# Designing a minibinder for bacterial heat shock protein 15

Target, heat shock protein 15: MQGETAKVRLDKWLWAARFFKTRQLACEAINGGKVHLNGQRTKPGKEIKAGSQLRIHKGSLEWELEVKVAASKRRPAEEAKTFYVESEESFLRRQRLTQELREQRAVEPHSMRGKPSKRDRRMIHRFTAKGE

Starting binder, 90 residues: QYSWLSKKGRKAARLFKKRYKRKAKKNPVKEDDVFDIIMAQKSLLSSMSKSEIADFMRYVREVVKELGGSSESFEDLDFIEEIYMDLLEQ

Predicted structure:
Amino acid sequence: MQGETAKVRLDKWLWAARFFKTRQLACEAINGGKVHLNGQRTKPGKEIKAGSQLRIHKGSLEWELEVKVAASKRRPAEEAKTFYVESEESFLRRQRLTQELREQRAVEPHSMRGKPSKRDRRMIHRFTAKGE
Amino acid sequence: QYSWLSKKGRKAARLFKKRYKRKAKKNPVKEDDVFDIIMAQKSLLSSMSKSEIADFMRYVREVVKELGGSSESFEDLDFIEEIYMDLLEQ
């Protein structure tokens, strides 16, 4: 009987797959329209399964992925990566953005490192938080 | 009945039990339902100290054991600890 595919709530899966540090943050992201399921806005309690398509916005980064495991428990990062397959386009786009911001940082003049602006501090903070 | 709870803790406890019982009348309460019931009070909970939250979560465990203790809906209470850790991260 093929109908016994495991299901999990979207908010719990996002936490289990380590896209958000807490389940509450996952709920907030879904309610704020930062997570689309099969091309549409959705609710934290919507159930997903292997084959579900997700688009996840987190800060300036975006993931487009297919769920492979309906995980309901949070696991170490290397295991969590097995819970989904990210599209090649999504991966390359994120990789390119990350590299561009590293290059901006590396070419800043020495004299500009003394007192970064409020905006510069926010950008540095965002990259550090997202590198996890 | 629970004198060890703070004033805010007693308010949170009253609301939790009321919503739990309301849910239980319709269907067996699931782990995700407990999460939803607790998070419906996020504003109140965010105003509470870590000690007050710990006491509230102790109350939650007691209610789940009392009202769901003979229920096969909860294999164990580990999910309550997961919710508690979620609240502490806020």
């Amino acid at each position: 009987m093929q109908g016994e595919t495991a299901k999990v709530r979207l908010d719990k899966w996002l936490w289990a797959a380590r896209f958000f540090k807490t389940r509450q943050l996952a709920c907030e992201a879904i309610n704020g329209g930062k997570v689309h399921l099969n091309g549409q806005r959705t609710k934290p309690g919507k159930e997903i399964k292997a084959g579900s398509q997700l688009r996840i916005h987190k800060g300036s980064l975006e993931w487009e992925l297919e769920v492979k495991v309906a995980a309901s428990k949070r696991r170490p990062a290397e295991e969590a990566k097995t819970f989904y397959v990210e599209s090649e386009e999504s991966f390359l786009r994120r990789q390119r953005l990350t590299q561009e911001l590293r290059e901006q940082r590396a070419v800043e003049p020495h004299s500009m490192r003394g007192k970064p602006s409020k905006r510069d501090r926010r950008m540095i903070h965002r990259f550090t938080a997202k590198g996890e | 009945q629970y004198s060890w709870l703070s004033k805010k803790g007693r308010k949170a406890a009253r609301l939790f039990k009321k919503r739990y019982k309301r849910k239980a009348k319709k269907n067996p309460v699931k782990e995700d339902d407990v999460f939803d019931i607790i998070m419906a009070q996020k504003s109140l909970l965010s105003s509470m100290s870590k000690s007050e939250i710990a006491d509230f979560m102790r109350y939650v465990r007691e209610v789940v054991k009392e009202l769901g203790g003979s229920s096969e809906s909860f294999e164990d209470l580990d999910f309550i600890e997961e919710i508690y850790m979620d609240l502490l991260e806020q």

The site on the target is rich in positive charge, with Lys12 and Arg23 in helices and Arg9, Lys21 and Lys73 in loops. Among them lie the target's Trp15, Thr22, Gln24, Cys27 and Glu28.

The starting binder meets this surface with two helices. Helix 2 presents Glu31, Asp32, Phe35, Asp36, Met39 and Lys42, while helix 4 presents Glu82, Asp86 and Glu89.

All structures and binding outcomes here come from computation, not from measurement. Each design is compared with the parent sequence, meaning the best one found up to that point.

## Helix 4 and its neighbor, helix 2

What does Asp78Ser, in the binder's helix 4, do to predicted affinity?

Result: It rises, and Ser78 becomes part of the parent sequence. Aspartate has no lasting contact with the target, and the smaller, neutral serine only grazes target Lys73. So light a touch does not clearly explain the gain.

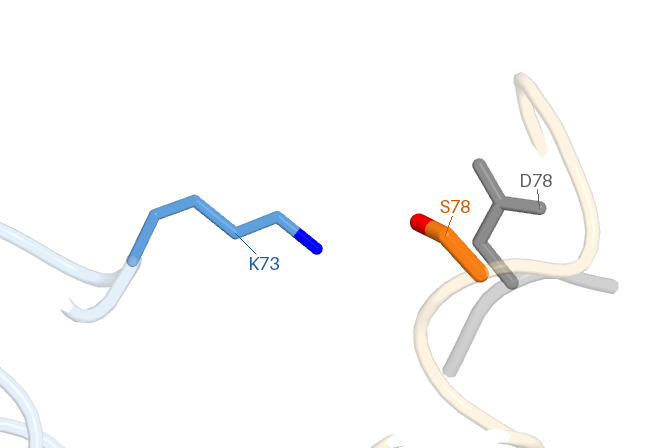
Asp78Ser beside target Lys73, with the old side chain in gray, the new one in orange and the target residue in blue. Each close-up shows one of several predicted models, with close polar atoms joined by dashes; the discussion ignores those that don't recur across predictions.

How does Glu82Leu, further along helix 4, fare?

Result: The design underperforms in silico. Leucine still rests against target Trp15, but it cannot form glutamate's salt bridge to target Lys73. The binder also shifts, and its Asp86 stops packing against target Arg23. Hydrophobic contact seems a poor substitute for the charge pair.

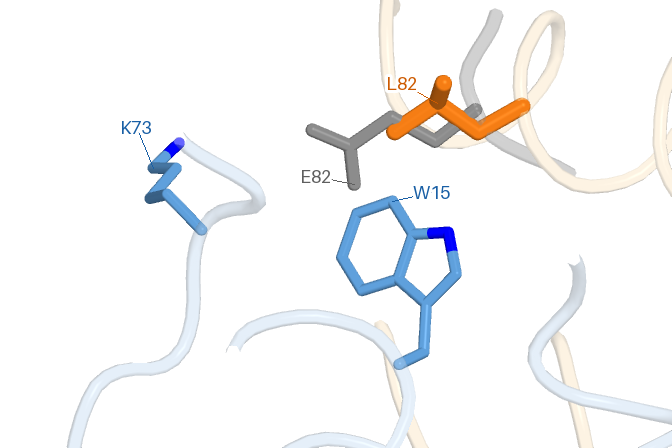
Glu82Leu with target Trp15 and Lys73.

What happens when Asp32Glu/Phe35Met/Glu82Pro/Asp86Asn alters both helices?

Result: Predicted affinity falls sharply, and the binder cannot be placed reliably. In the parent sequence, Asp32 forms salt bridges to target Lys12 and Arg23, Phe35 lies against target Arg23 and Cys27, Glu82 pairs with target Lys73, and Asp86 hydrogen-bonds to the target backbone. Proline also tends to disrupt helices, but no one mutation can be blamed.

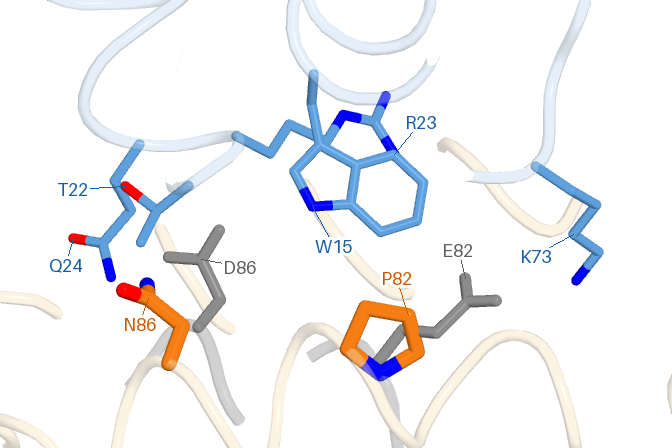
Glu82Pro/Asp86Asn overlaid on the parent pose, with target Trp15, Thr22, Arg23, Gln24 and Lys73.

How does Asp32Glu/Asp36Gly/Lys42Val/Leu87Trp, mostly in helix 2, compare?

Result: It underperforms badly in silico, with no dependable bound arrangement. Glycine and valine remove the charges that link binder Asp36 to target Arg9 and binder Lys42 to target Glu28. Glutamate lengthens position 32, and tryptophan adds bulk where Leu87 only brushes target Gln24. Their effects cannot be separated here.

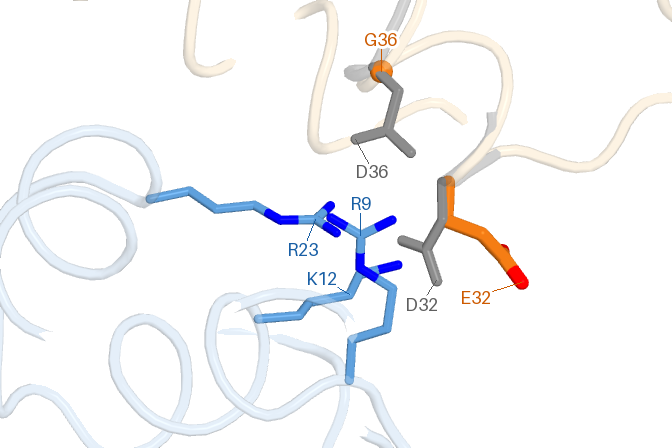
Asp32Glu/Asp36Gly overlaid on the parent pose, with target Arg9, Lys12 and Arg23.

## Around target Arg23 and the flanking charges

What follows from Phe35Tyr, which adds a hydroxyl to a ring in helix 2?

Result: Predicted affinity falls. Phenylalanine packs against target Arg23 and Cys27, whereas tyrosine keeps only Arg23, and binder Asp86 loses its packing with target Thr22. The polar hydroxyl may keep the ring from seating in the same way.

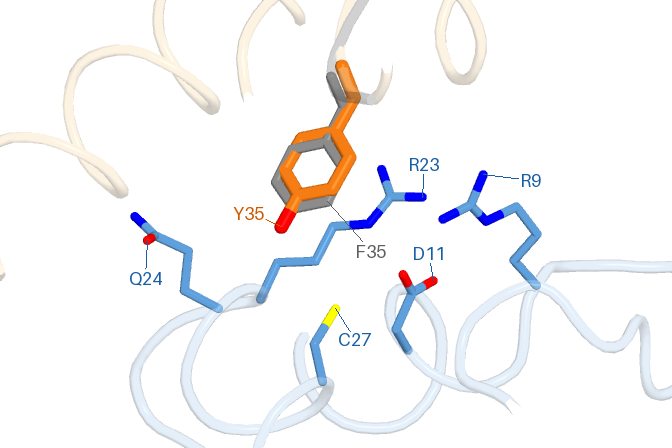
Phe35Tyr among target Arg9, Asp11, Arg23, Gln24 and Cys27.

Where does Asp32Ala/Lys42Arg/Glu82Ile/Glu89Arg, spread over both helices, leave the design?

Result: It underperforms by a wide margin in silico, and its placement is uncertain. Position 42 stays positive, but the binder gives up Asp32, which pairs with target Lys12 and Arg23, and Glu82, which pairs with target Lys73. The charge at position 89, beside target Thr22, is reversed. Losing so much negative charge probably suits this basic site poorly.

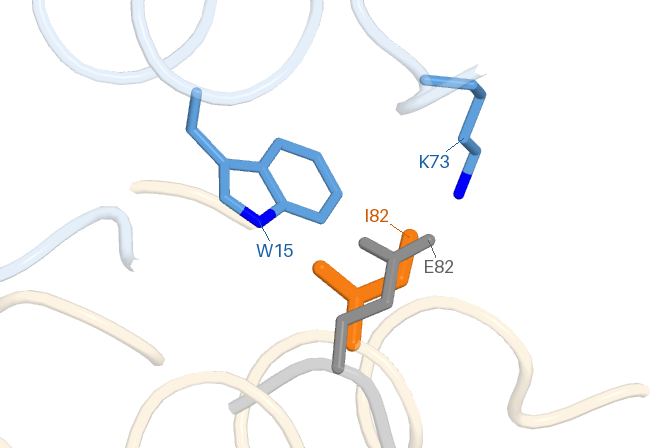
Glu82Ile overlaid on the parent pose, with target Trp15 and Lys73.

What is the effect of Phe35Leu, which puts a branched side chain in helix 2?

Result: Predicted affinity falls steeply. No trustworthy complex emerges, so leucine's contacts are unknown. The flat phenyl ring may cover target Arg23 and Cys27 in a way that a smaller aliphatic group cannot.

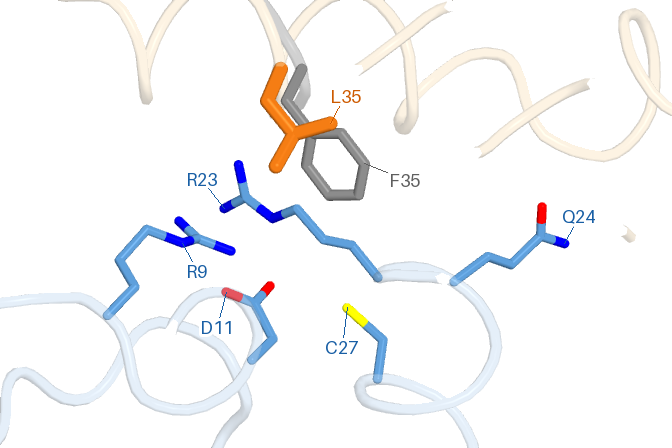
Phe35Leu with target Arg9, Asp11, Arg23, Gln24 and Cys27.

How does Asp36Gly, in helix 2, behave on its own?

Result: The design strongly underperforms in silico and finds no convincing position on the target. Glycine has no side chain to continue the salt bridge with target Arg9, and its flexibility can weaken a helix. Either effect could account for the loss.

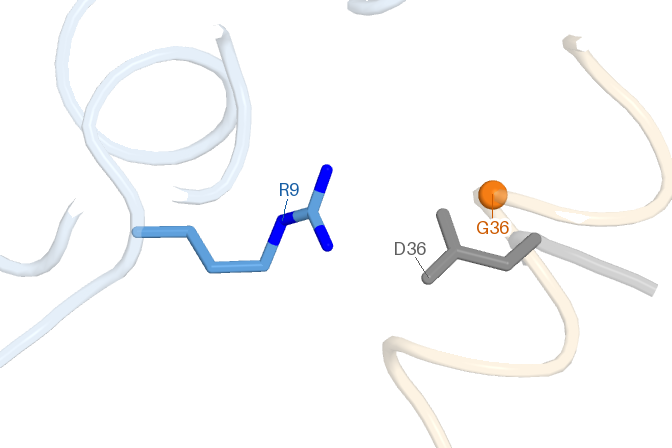
Asp36Gly next to target Arg9.

What does Asp86Ser do in helix 4?

Result: There is a large fall in predicted affinity. Aspartate packs against target Thr22, Arg23 and Gln24, hydrogen-bonding to the backbone of the latter two and to the Gln24 side chain. Serine keeps only the bond to the Gln24 backbone. Binder Glu82 also loses its bridge to target Lys73, and binder Gln90 its packing with target Gln24. A short hydroxyl apparently cannot sustain the carboxylate's network.

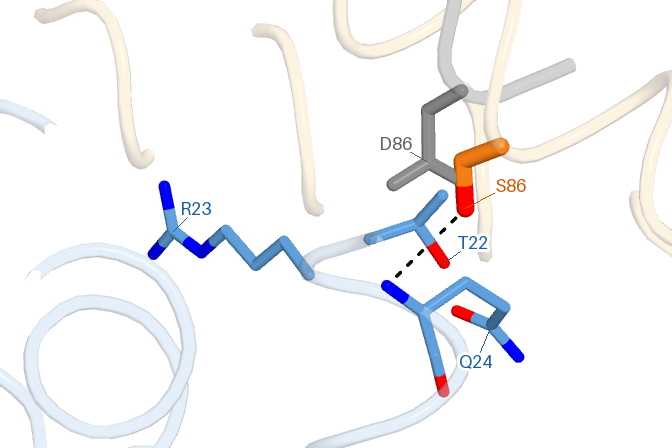
Asp86Ser with target Thr22, Arg23 and Gln24.

Which way does Glu31Met, in helix 2, move predicted affinity?

Result: It falls a long way, and the modelled complex becomes unreliable. Methionine is similar to glutamate in length but has no charge to pair with target Lys12, which suggests that this salt bridge matters.

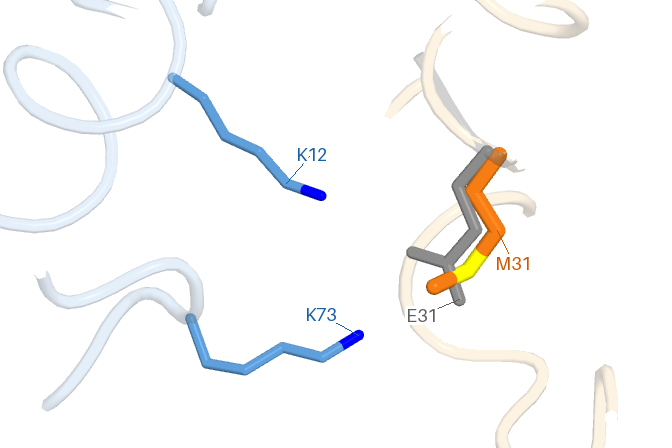
Glu31Met overlaid on the parent pose, with target Lys12 and Lys73.

What comes of Phe35Met as a lone mutation in helix 2?

Result: In silico it underperforms heavily, with no well-defined binding mode. Methionine is hydrophobic and adaptable, but like leucine it lacks an aromatic face. That face may be what suits the packing against target Arg23 and Cys27.

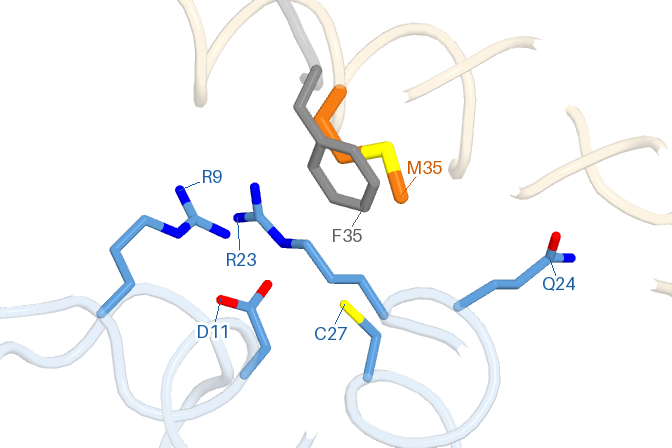
Phe35Met with target Arg9, Asp11, Arg23, Gln24 and Cys27.

How does the design respond to Glu82Arg in helix 4?

Result: Predicted affinity falls sharply. Arginine keeps contact with target Trp15 but loses the bridge to target Lys73, which it probably repels. The binder shifts, its Glu31 parts from target Lys12, and its Asp86 loses both packing and a backbone hydrogen bond at target Arg23. One charge reversal thus disturbs contacts on both helices.

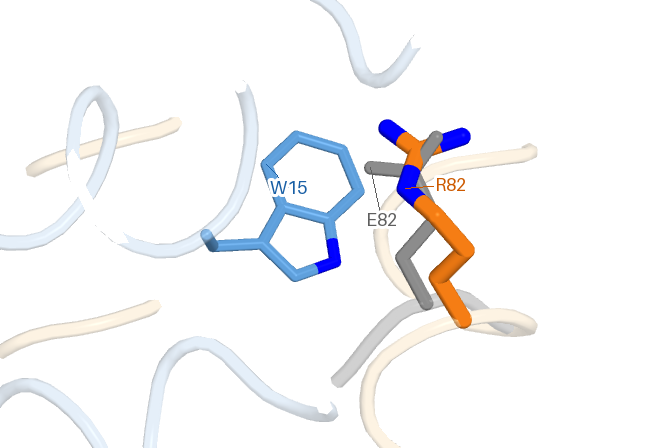
Glu82Arg near target Trp15, with the parent binder overlaid on the new pose.

What does Glu31Ala/Phe35Leu/Glu82Ala/Glu89Gln produce across the two helices?

Result: This design greatly underperforms in silico and cannot be positioned with confidence. It removes the acids that pair with target Lys12 and Lys73, replaces the ring on target Arg23, and neutralizes the side chain beside target Thr22. Since Phe35Leu alone causes a large drop, little can be inferred about the other mutations.

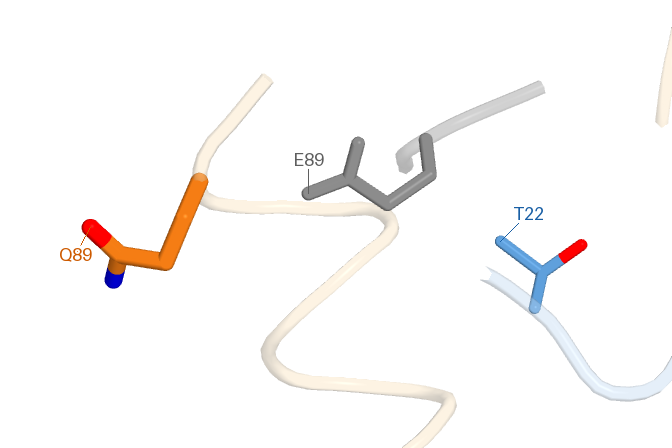
Glu89Gln overlaid on the parent pose, with target Thr22.

How does Phe35Asn, an amide in helix 2, compare with the parent sequence?

Result: Predicted affinity falls far below it, leaving no credible bound structure. Small, polar asparagine presumably lacks the broad surface that phenylalanine offers to target Arg23 and Cys27.

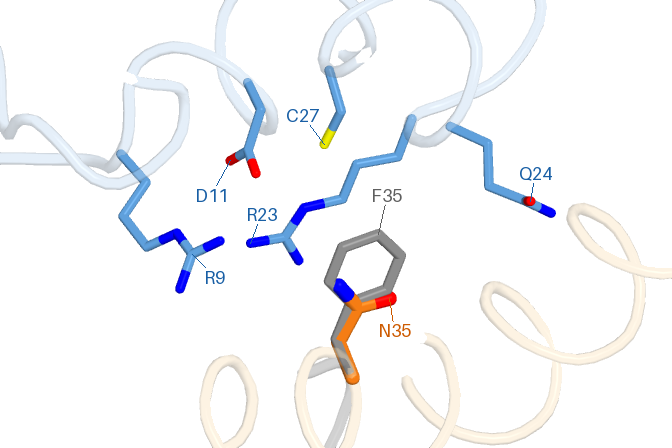
Phe35Asn overlaid on the parent pose, with target Arg9, Asp11, Arg23, Gln24 and Cys27.

## The target surface facing helix 4

What happens with Asp86Glu, which lengthens a helix 4 acid by one carbon?

Result: The design underperforms in silico. Glutamate preserves the packing with target Thr22, Arg23 and Gln24 and the backbone hydrogen bonds, but misses the bond to the Gln24 side chain. Binder Phe35 also slips off target Cys27, and binder Gln90 off target Gln24. Reach appears to matter as well as charge.

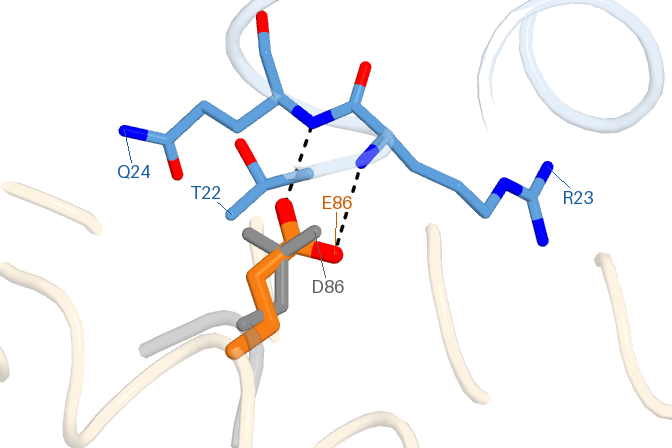
Asp86Glu with target Thr22, Arg23 and Gln24.

How does Asp55Asn/Ser70Gly/Ser73Pro/Glu82Asp, spanning the binder's helix 3, a loop and helix 4, fare?

Result: It outperforms the parent sequence in silico, and all four mutations are carried forward. Binder positions 55, 70 and 73 make no persistent target contact before or after. Asp82, like glutamate, packs against target Trp15 and pairs with target Lys73. The shorter acid or an altered loop might help, but the contacts do not reveal the cause, and no mutation is tested alone.

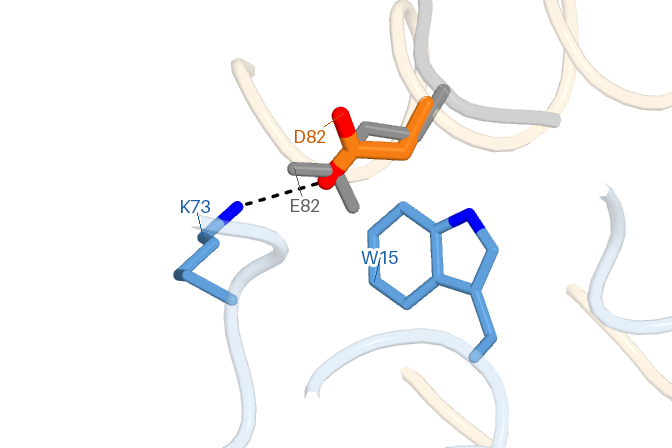
Glu82Asp with target Trp15 and Lys73.

What does Asp82Asn do in helix 4 of this new parent sequence?

Result: Predicted affinity falls, so Asp82 stays. Asparagine still lies against target Trp15 but forms no salt bridge with target Lys73, and new packing between binder Lys42 and target Gln24 does not make up the difference. Because the amide and the acid are close in size, charge is the likely cause.

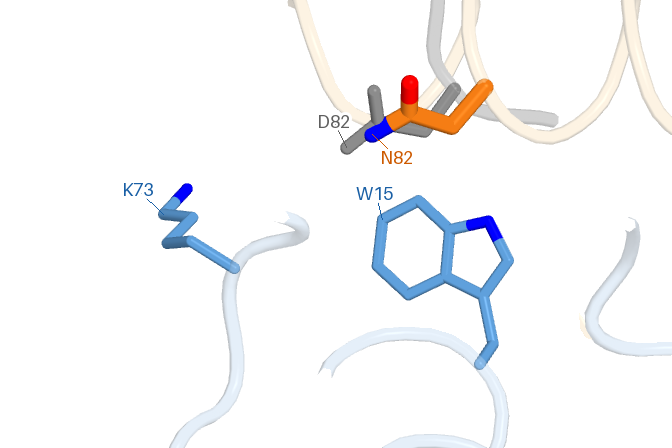
Asp82Asn with target Trp15 and Lys73.

What is the outcome of Phe35Val/Asp82Glu/Asp86Asn/Leu87Met, in helices 2 and 4?

Result: The design underperforms severely in silico, with its position on the target unresolved. It loses the ring that meets target Arg23 and Cys27 and neutralizes the acid that binds the target backbone. It also restores the longer acid near target Lys73 and changes a residue that skims target Gln24. Earlier designs make positions 35 and 86 plausible causes, though neither is isolated here.

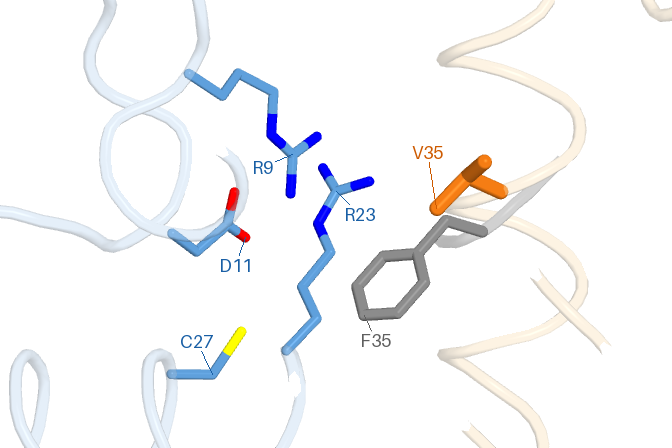
Phe35Val overlaid on the parent pose, with target Arg9, Asp11, Arg23 and Cys27.

## The whole interface

The best design overall carries Asp55Asn/Ser70Gly/Ser73Pro/Asp78Ser/Glu82Asp: QYSWLSKKGRKAARLFKKRYKRKAKKNPVKEDDVFDIIMAQKSLLSSMSKSEIANFMRYVREVVKELGGGSEPFEDLSFIEDIYMDLLEQ

It far outperforms the starting binder in silico, and its interface is predicted with confidence. In this complex, binder Ser78 hydrogen-bonds to target Lys73, alongside the salt bridge from binder Asp82.

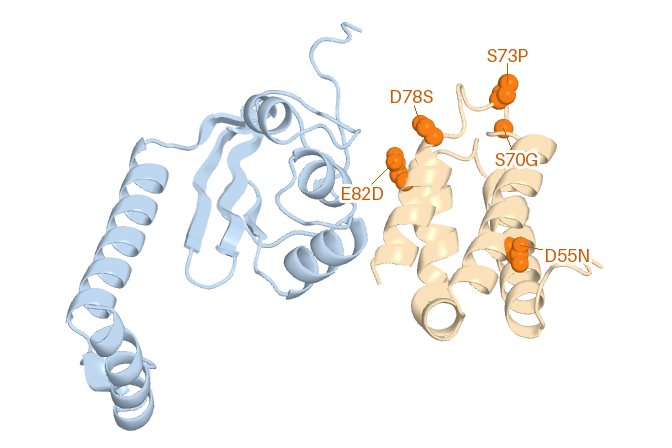
The final complex, with the target in pale blue, the binder in pale orange and side chains that differ from the start as orange spheres.

The predictions favor an acidic binder face built around an aromatic ring. On helix 2, they favor Glu31 opposite target Lys12, Asp36 opposite target Arg9, and Phe35 against target Arg23 and Cys27. On helix 4, they favor aspartate at 86, whose short carboxylate binds target Arg23 and Gln24, and an acid at 82 that meets both Trp15 and Lys73 of the target. Serine is preferred to aspartate at binder position 78.

Other modelled contacts are not tested individually. Binder Asp32 pairs with target Lys12 and Arg23, binder Lys42 with target Glu28, and binder Glu89 with target Lys21. Binder Met39 and Gln90 rest against target Gln24, and Gln90 also hydrogen-bonds to target Thr22.

The predictions argue against removing the binder's acids at 31 and 36, neutralizing or reversing the charge at 82, and either trimming or lengthening Asp86. At position 35 they favor keeping phenylalanine: tyrosine lowers predicted affinity, and leucine, methionine and asparagine lower it much further.